Reading a nanobody interface with a UspA domain-containing protein

The target is a UspA domain-containing protein: MDIDLVLAPVDGSDQSERAAEYAIAVAERYDADLHLLFVIDERLHRDIDSGTVSATAIAEEHRAFTESIRERFHDAHDGVFETSSATAFSETRLMQTPGSVVLDVAEDLNADFIVVPREEGSEEAVGRAATYVIEYASQPVLTV

The starting binder is a nanobody: EVQLVESGGGLVQAGGSLRLSCVASGITISNHYMAWYRQPPGNERDWVATIINELTYYADSVKGRFTVSRDNAKNTLYLQMNSLEPEDTATYYCWDDSTNIWGQGTLVTVSS

The two are predicted to dock like this:
């Protein structure tokens, strides 16, 4: 079993930050690359559109969060750090949810290992993904 | 080598329009989280707009006046700036989250 790429879905929450820290540890242990997937679900999108959350604050938090994880990864490990983003909703897909998007990306990237936060705080995008990912992933999954 | 190159800045009168371009080379940006930032003279770099897949988000100060878009065939990010105000005067930067690479910037000056 070769682990060359670890996928860590994140949404900027403290729970996803902790999961990303464990993903760094896994990547270091297996001498693997890390892919950070930023997930925007329909609830976050609506909250931005309605003004319930500040779009400026979210943009700054995203950049600060990603930069923090990038620095910690490179402090710990010489692997490749990449990021991408996905929306966990679509007008044209029947079941585009945080869990299904994580698995779709894992398949597209040929990720070997997935690290997700526990499903506490079920309102958060990545936290809501955990049960689905555990149930349907073909890769090893670590929940933290 | 990965590069982002901005262009389209210049001098424009208040109320006018400009379209900025950011051409990427060395990477394909079609699914990337990318953003425009601006740095007014003597100030810090401020977030302007973000594009993520088909979604776009804007700072309150530019919402309704600016539009970010991406042309995947040209590997280019755009910022259409309408109804420009003197407060929009800044050097505008393109940024790619995945690579953490910034362009060199393009200066926009809005005269009153």
């Amino acid at each position: 079993m070769d682990i060359d790429l670890v996928l860590a879905p994140v949404d900027g929450s403290d729970q996803s930050e902790r999961a990303a820290e464990y993903a760094i540890a896994v990547a270091e242990r297996y001498d693997a690359d890390l892919h950070l997937l930023f997930v925007i679900d329909e609830r976050l999108h609506r909250d931005i559109d309605s003004g319930t959350v500040s779009a400026t604050a979210i943009a700054e938090e995203h950049r600060a969060f990603t930069e923090s994880i990038r620095e910690r990864f490179h402090d710990a490990h010489d692997g490749v750090f990449e990021t991408s983003s996905a929306t966990a909703f679509s007008e044209t897909r029947l079941m585009q949810t945080p869990g299904s998007v994580v698995l779709d990306v894992a398949e597209d990237l040929n990720a070997d290992f997935i690290v997700v936060p526990r499903e506490e705080g079920s309102e958060e995008a990545v936290g809501r993904a955990a049960t689905y990912v555990i149930e349907y992933a073909s890769q090893p999954v670590l929940t933290v | 080598e990965v590069q982002l190159v901005e262009s389209g800045g210049g001098l424009v009168q208040a109320g006018g329009s400009l379209r900025l371009s950011c051409v990427a080379s060395g990477i394909t940006i079609s699914n990337h989280y990318m953003a425009w930032y601006r740095q007014p003279p003597g100030n810090e770099r401020d977030w302007v707009a973000t594009i993520i897949n088909e979604l776009t988000y804007y700072a309150d100060s530019v919402k309704g006046r600016f539009t970010v878009s991406r042309d995947n065939a040209k590997n280019t990010l755009y910022l259409q700036m309408n109804s420009l105000e003197p407060e929009d005067t800044a050097t505008y930067y393109c940024w790619d989250d995945s690579t953490n690479i910034w362009g060199q910037g393009t200066l926009v000056t809005v005269s009153s």

The site spans a helical surface of the target, including H45, I48, A55, T56, A59, H62, R63 and R70, and a strand surface of F38, I40 and T83 through T87, with F89 in a loop. Numbering runs sequentially along each chain, without an antibody scheme. All structures and binding effects here are computed, and none is measured. Each step makes one replacement in the binder and compares it with the incumbent, the best design so far.

Would N to Q at position 53, in CDR2, be predicted to mature affinity? Result: Yes, it matures predicted affinity. N53 only grazes the target's T87, whereas Q53 hydrogen bonds to T87, including its backbone. The extra methylene probably brings the amide within reach of the strand. Although the binder's Y37 loses contact with the target's R63, this design becomes the incumbent.

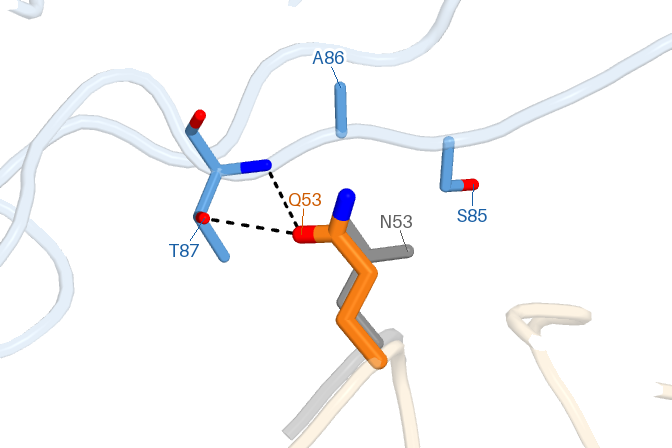
N to Q at position 53 beside target S85, A86 and T87, with the old side chain gray, the new one orange and target residues blue. In every panel, a dashed line is a polar contact in that particular model; a bond that most other predictions lack is treated as absent in the text.

What binding outcome is expected from L to M at position 55, in CDR2? Result: Binding is likely impaired, so L55 stays. Both side chains rest against the target's H45, T87 and F89, so the contacts do not explain the loss. Branched leucine may simply fit this patch at less cost than flexible methionine.

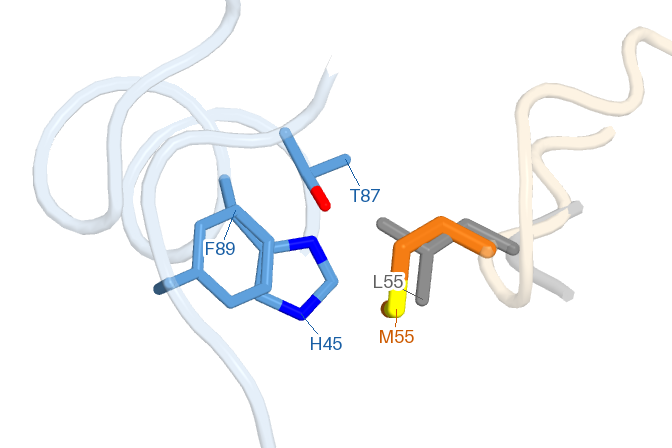
L to M at position 55, with target H45, T87 and F89.

Should we expect S to G at position 98, in CDR3, to leave binding intact or change it? Result: Change it for the better, in the prediction. S98 skims the target's R70 and T83, and G98 skims E82 and T83, while the binder's Y37 regains the target's R63. With so little direct contact, the benefit may come from glycine's small size or backbone freedom. G98 joins Q53 in the incumbent.

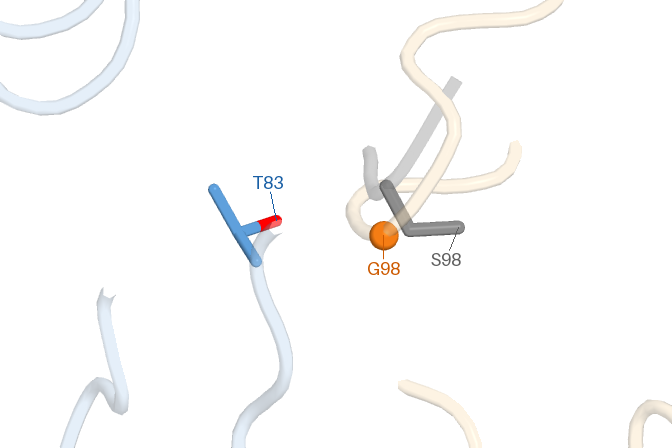
S to G at position 98, with target T83.

Does G to N at position 98 make this a weaker predicted binder? Result: Yes, weaker, and G98 remains. Asparagine lies against the target's T83 and S84, making fuller contact than glycine does. More contact need not be better, and the side chain may crowd the loop where it meets the strand.

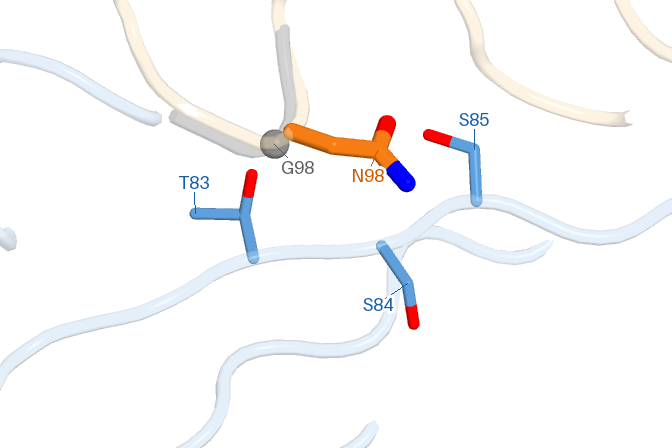
G to N at position 98, with target T83, S84 and S85.

Would D to L at position 97, in CDR3, count as affinity-maturing in the model? Result: No, it sharply erodes predicted affinity, and D97 is kept. Aspartate hydrogen bonds to the target's H62 and S85, and through its backbone to T83. Leucine gives these up for contact with F38 and T66 and a backbone bond to R70. Elsewhere the binder gains hydrogen bonds, but its Y37 and I52 lose packing. Hydrophobic contact apparently cannot substitute for a polar link between helix and strand.

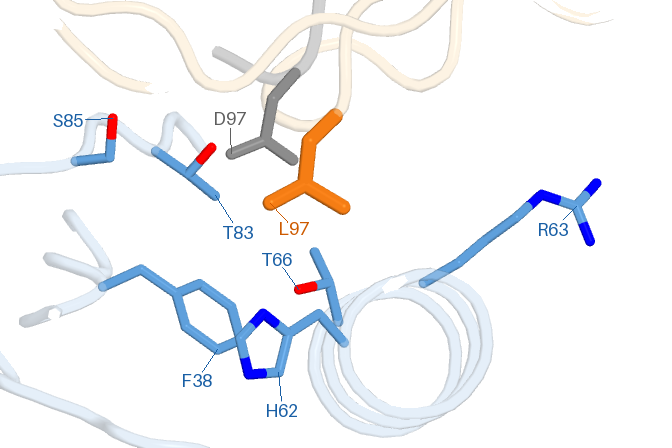
D to L at position 97, with target F38, H62, R63, T66, T83 and S85.

How is Y to H at position 57, in CDR2, expected to compare with the incumbent? Result: Binding is likely much impaired, so Y57 stays. Tyrosine hydrogen bonds to the target's H45 and nestles against H45 and I48. The histidine variant cannot be placed reliably on the target, so its contacts are unknown. A smaller ring plausibly lacks the reach to do both jobs.

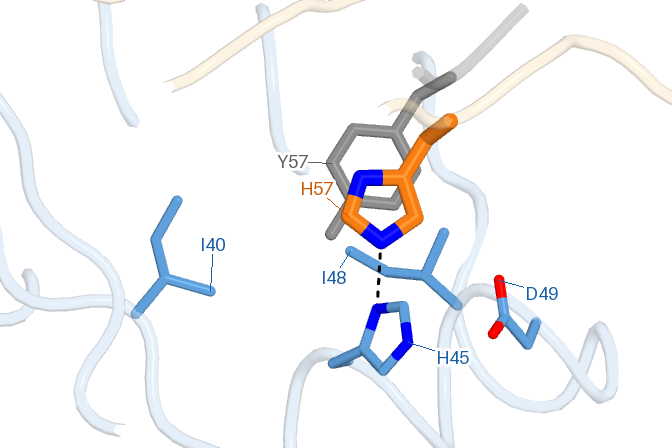
Y to H at position 57, with target I40, H45, I48 and D49.

Is Y to E at position 33, in CDR1, predicted to preserve binding or alter it? Result: Alter it, much for the worse, and Y33 is retained. Its ring lies against the target's I40, H62 and S85. Glutamate hydrogen bonds to H62 and S85 but leaves I40, and the binder's D97 loses its hold on H62. The new acid may compete with D97 while removing useful ring surface.

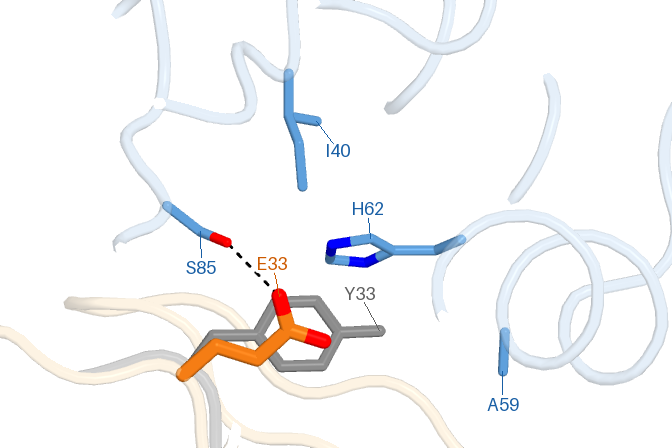
Y to E at position 33, with target I40, A59, H62 and S85.

Does N to Y at position 100, in CDR3, weaken modelled binding? Result: Yes, greatly, so N100 stays. Asparagine rests against the target's R70. Tyrosine keeps that contact and adds packing and a hydrogen bond with E67, while the binder's I52 loses the target's A86. These contacts do not readily explain so large a loss, though the bulky ring might disturb how the binder sits.

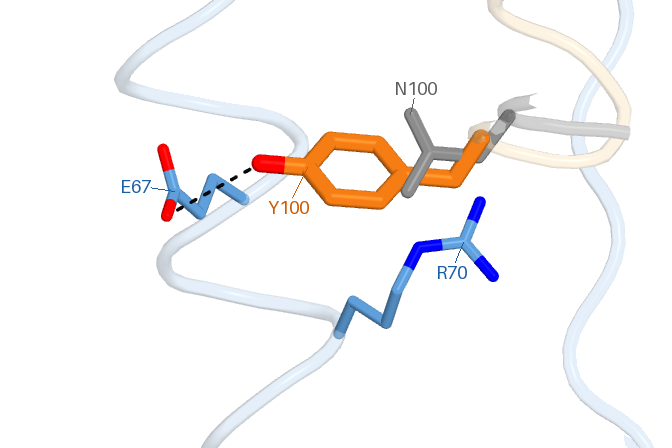
N to Y at position 100, with target E67 and R70.

Would Y to F at position 33 mature affinity, as computed? Result: No, predicted affinity erodes badly, and Y33 remains. Phenylalanine still meets the target's H62 and S85 but loses I40, and the binder's W95 loses the target's R63. With the glutamate variant, this suggests that neither a ring nor a polar tip is enough alone. Tyrosine has no evident hydrogen bond here in the incumbent, so its hydroxyl may matter for fit.

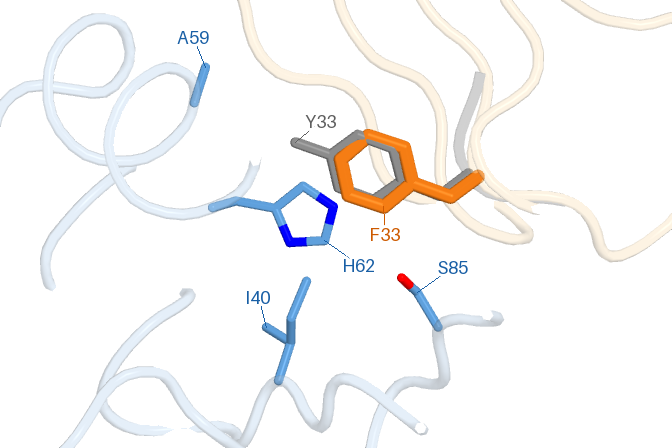
Y to F at position 33, with target I40, A59, H62 and S85.

What is the expected outcome of W to D at position 95, in CDR3? Result: Binding is likely far poorer, so W95 is kept. Tryptophan lies against the target's R63, as broad aromatic rings often do with arginine. Aspartate, despite its complementary charge, finds no stable partner. The binder shifts, its W47 leaving the target's A59 and its I52 leaving S85 and A86. The large ring probably helps seat the whole interface.

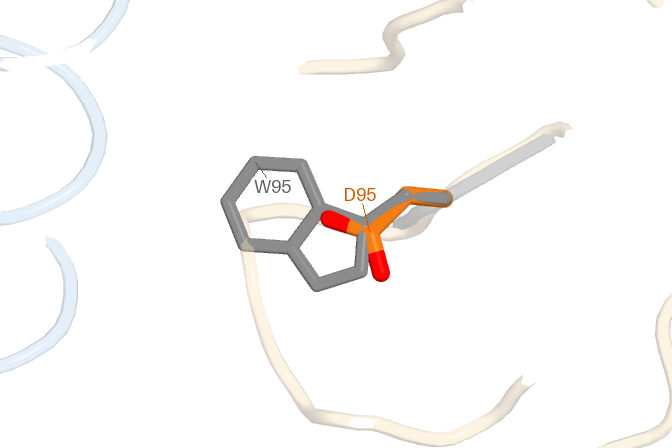
W to D at position 95, with the old binder laid onto the new pose and no target residue close enough to draw.

Should we expect D to G at position 97 to leave binding as it is? Result: No, predicted binding changes greatly for the worse, and D97 stays. Glycine has no side chain to bond with the target's H62 and S85, and the model finds no trustworthy binding arrangement. Together with leucine, this points to a need for the polar group.

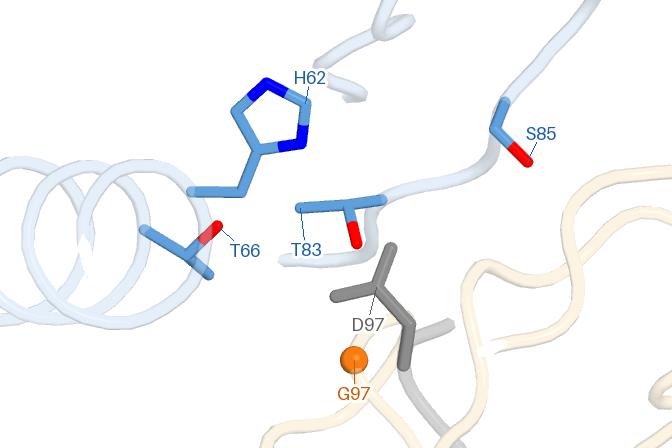
D to G at position 97, with target H62, T66, T83 and S85.

Does G to V at position 98 give a weaker binder in the prediction? Result: Yes, a far weaker one, so G98 is retained. Glycine only brushes the target's E82 and T83, yet with valine the binder's placement becomes uncertain. Serine, asparagine and valine all trail glycine, consistent with a tight space or a backbone shape that disfavors side chains.

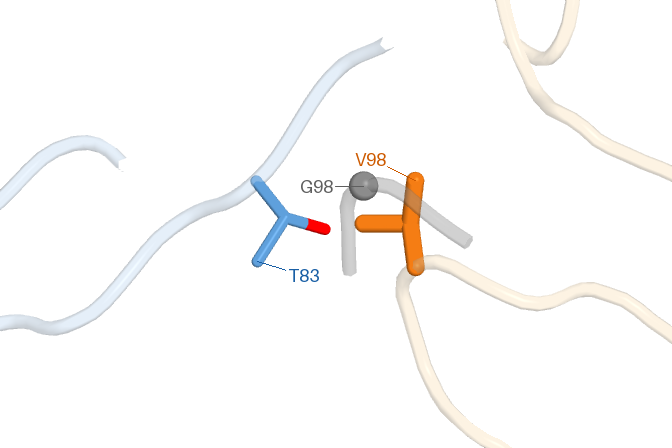
G to V at position 98, with target T83.

Would N to K at position 31, in CDR1, be expected to mature affinity? Result: No, it erodes predicted affinity, and N31 stays. Neither residue makes lasting contact with the target, so the contacts leave this loss unexplained.

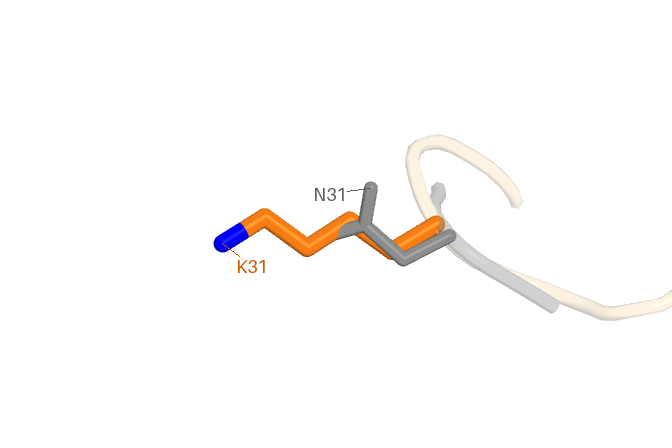
N to K at position 31, with no target residue close enough to draw.

What does the model expect of Q to L at position 53? Result: Binding is likely severely impaired, so Q53 remains. Glutamine lies along the target's T87 and hydrogen bonds to it, while the leucine variant has no dependable placement. Leucine cannot hydrogen bond through its side chain and asparagine is shorter, suggesting that this position needs both polarity and reach.

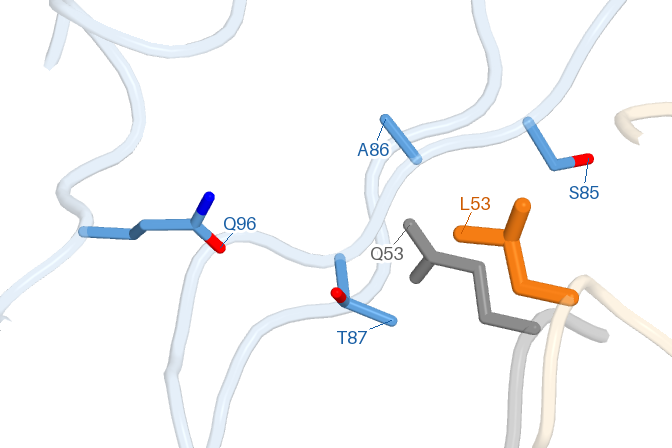
Q to L at position 53, with target S85, A86, T87 and Q96.

Should we expect Y to H at position 58, in CDR2, to leave binding intact or change it? Result: Leave it about intact, by prediction, and the incumbent keeps Y58. Either ring only grazes the target's A55. The same replacement is costly next door at position 57, probably because that tyrosine is much more engaged.

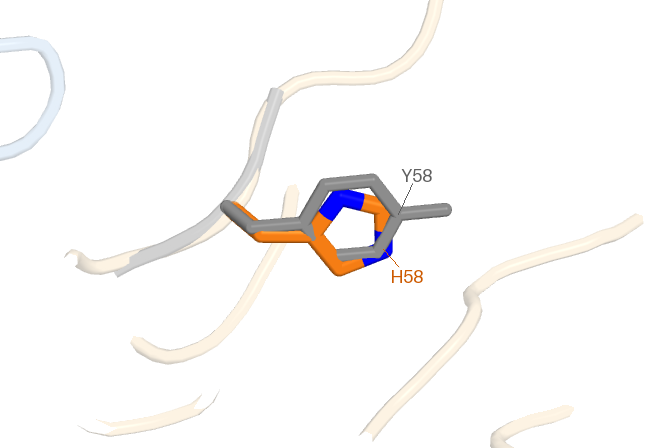
Y to H at position 58, with no target residue close enough to draw.

Does D to E at position 97 make this a weaker predicted binder? Result: No, a stronger one, and E97 enters the incumbent. Glutamate preserves aspartate's hydrogen bonds to the target's H62 and S85, its packing against H62 and its backbone bond to T83. It adds contact with S84 and a hydrogen bond to the backbone of S85. Unlike leucine and glycine it keeps the carboxylate, and its extra length seems to engage the strand more fully.

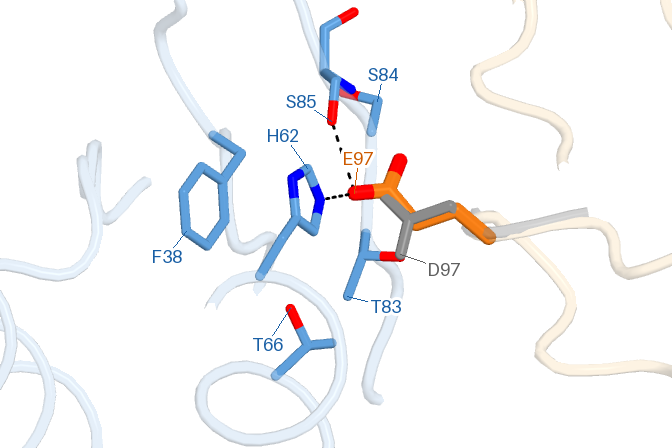
D to E at position 97, with target F38, H62, T66, T83, S84 and S85.

The best design overall carries N to Q at position 53, D to E at position 97 and S to G at position 98. It is predicted to bind far better than the start, with a confidently modelled interface.

Its sequence is: EVQLVESGGGLVQAGGSLRLSCVASGITISNHYMAWYRQPPGNERDWVATIIQELTYYADSVKGRFTVSRDNAKNTLYLQMNSLEPEDTATYYCWDEGTNIWGQGTLVTVSS

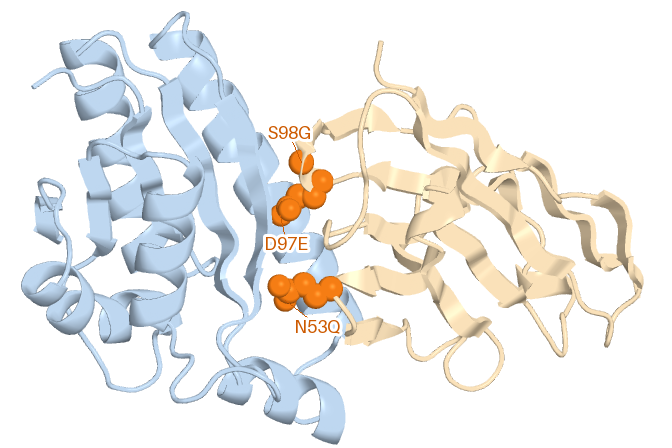
The final complex, with the target pale blue, the binder pale orange and the side chains that differ from the start as orange spheres.

What, then, does this target want from a binder? The predictions favor polar side chains long enough to reach its strand: glutamine at binder position 53 for the target's T87, and glutamate at position 97 to link H62 with S85. Beside that acid, position 98 does best as glycine.

They also favor keeping the binder's Y33 against the target's H62 and S85, Y57 against H45 and I48, W95 against R63, and L55 against H45, T87 and F89. The binder's Y37, W47, I52 and W102 contribute contacts too, but no replacement tests them.

The changes to avoid, by these predictions, are removing the polar group at binder position 53 or 97, adding a side chain at 98, shrinking the aromatics at 33, 57 and 95, and introducing methionine at 55, tyrosine at 100 or lysine at 31. Position 58 tolerates histidine. Added contacts seem to help when they extend an existing fit, and they are no guarantee of better predicted binding.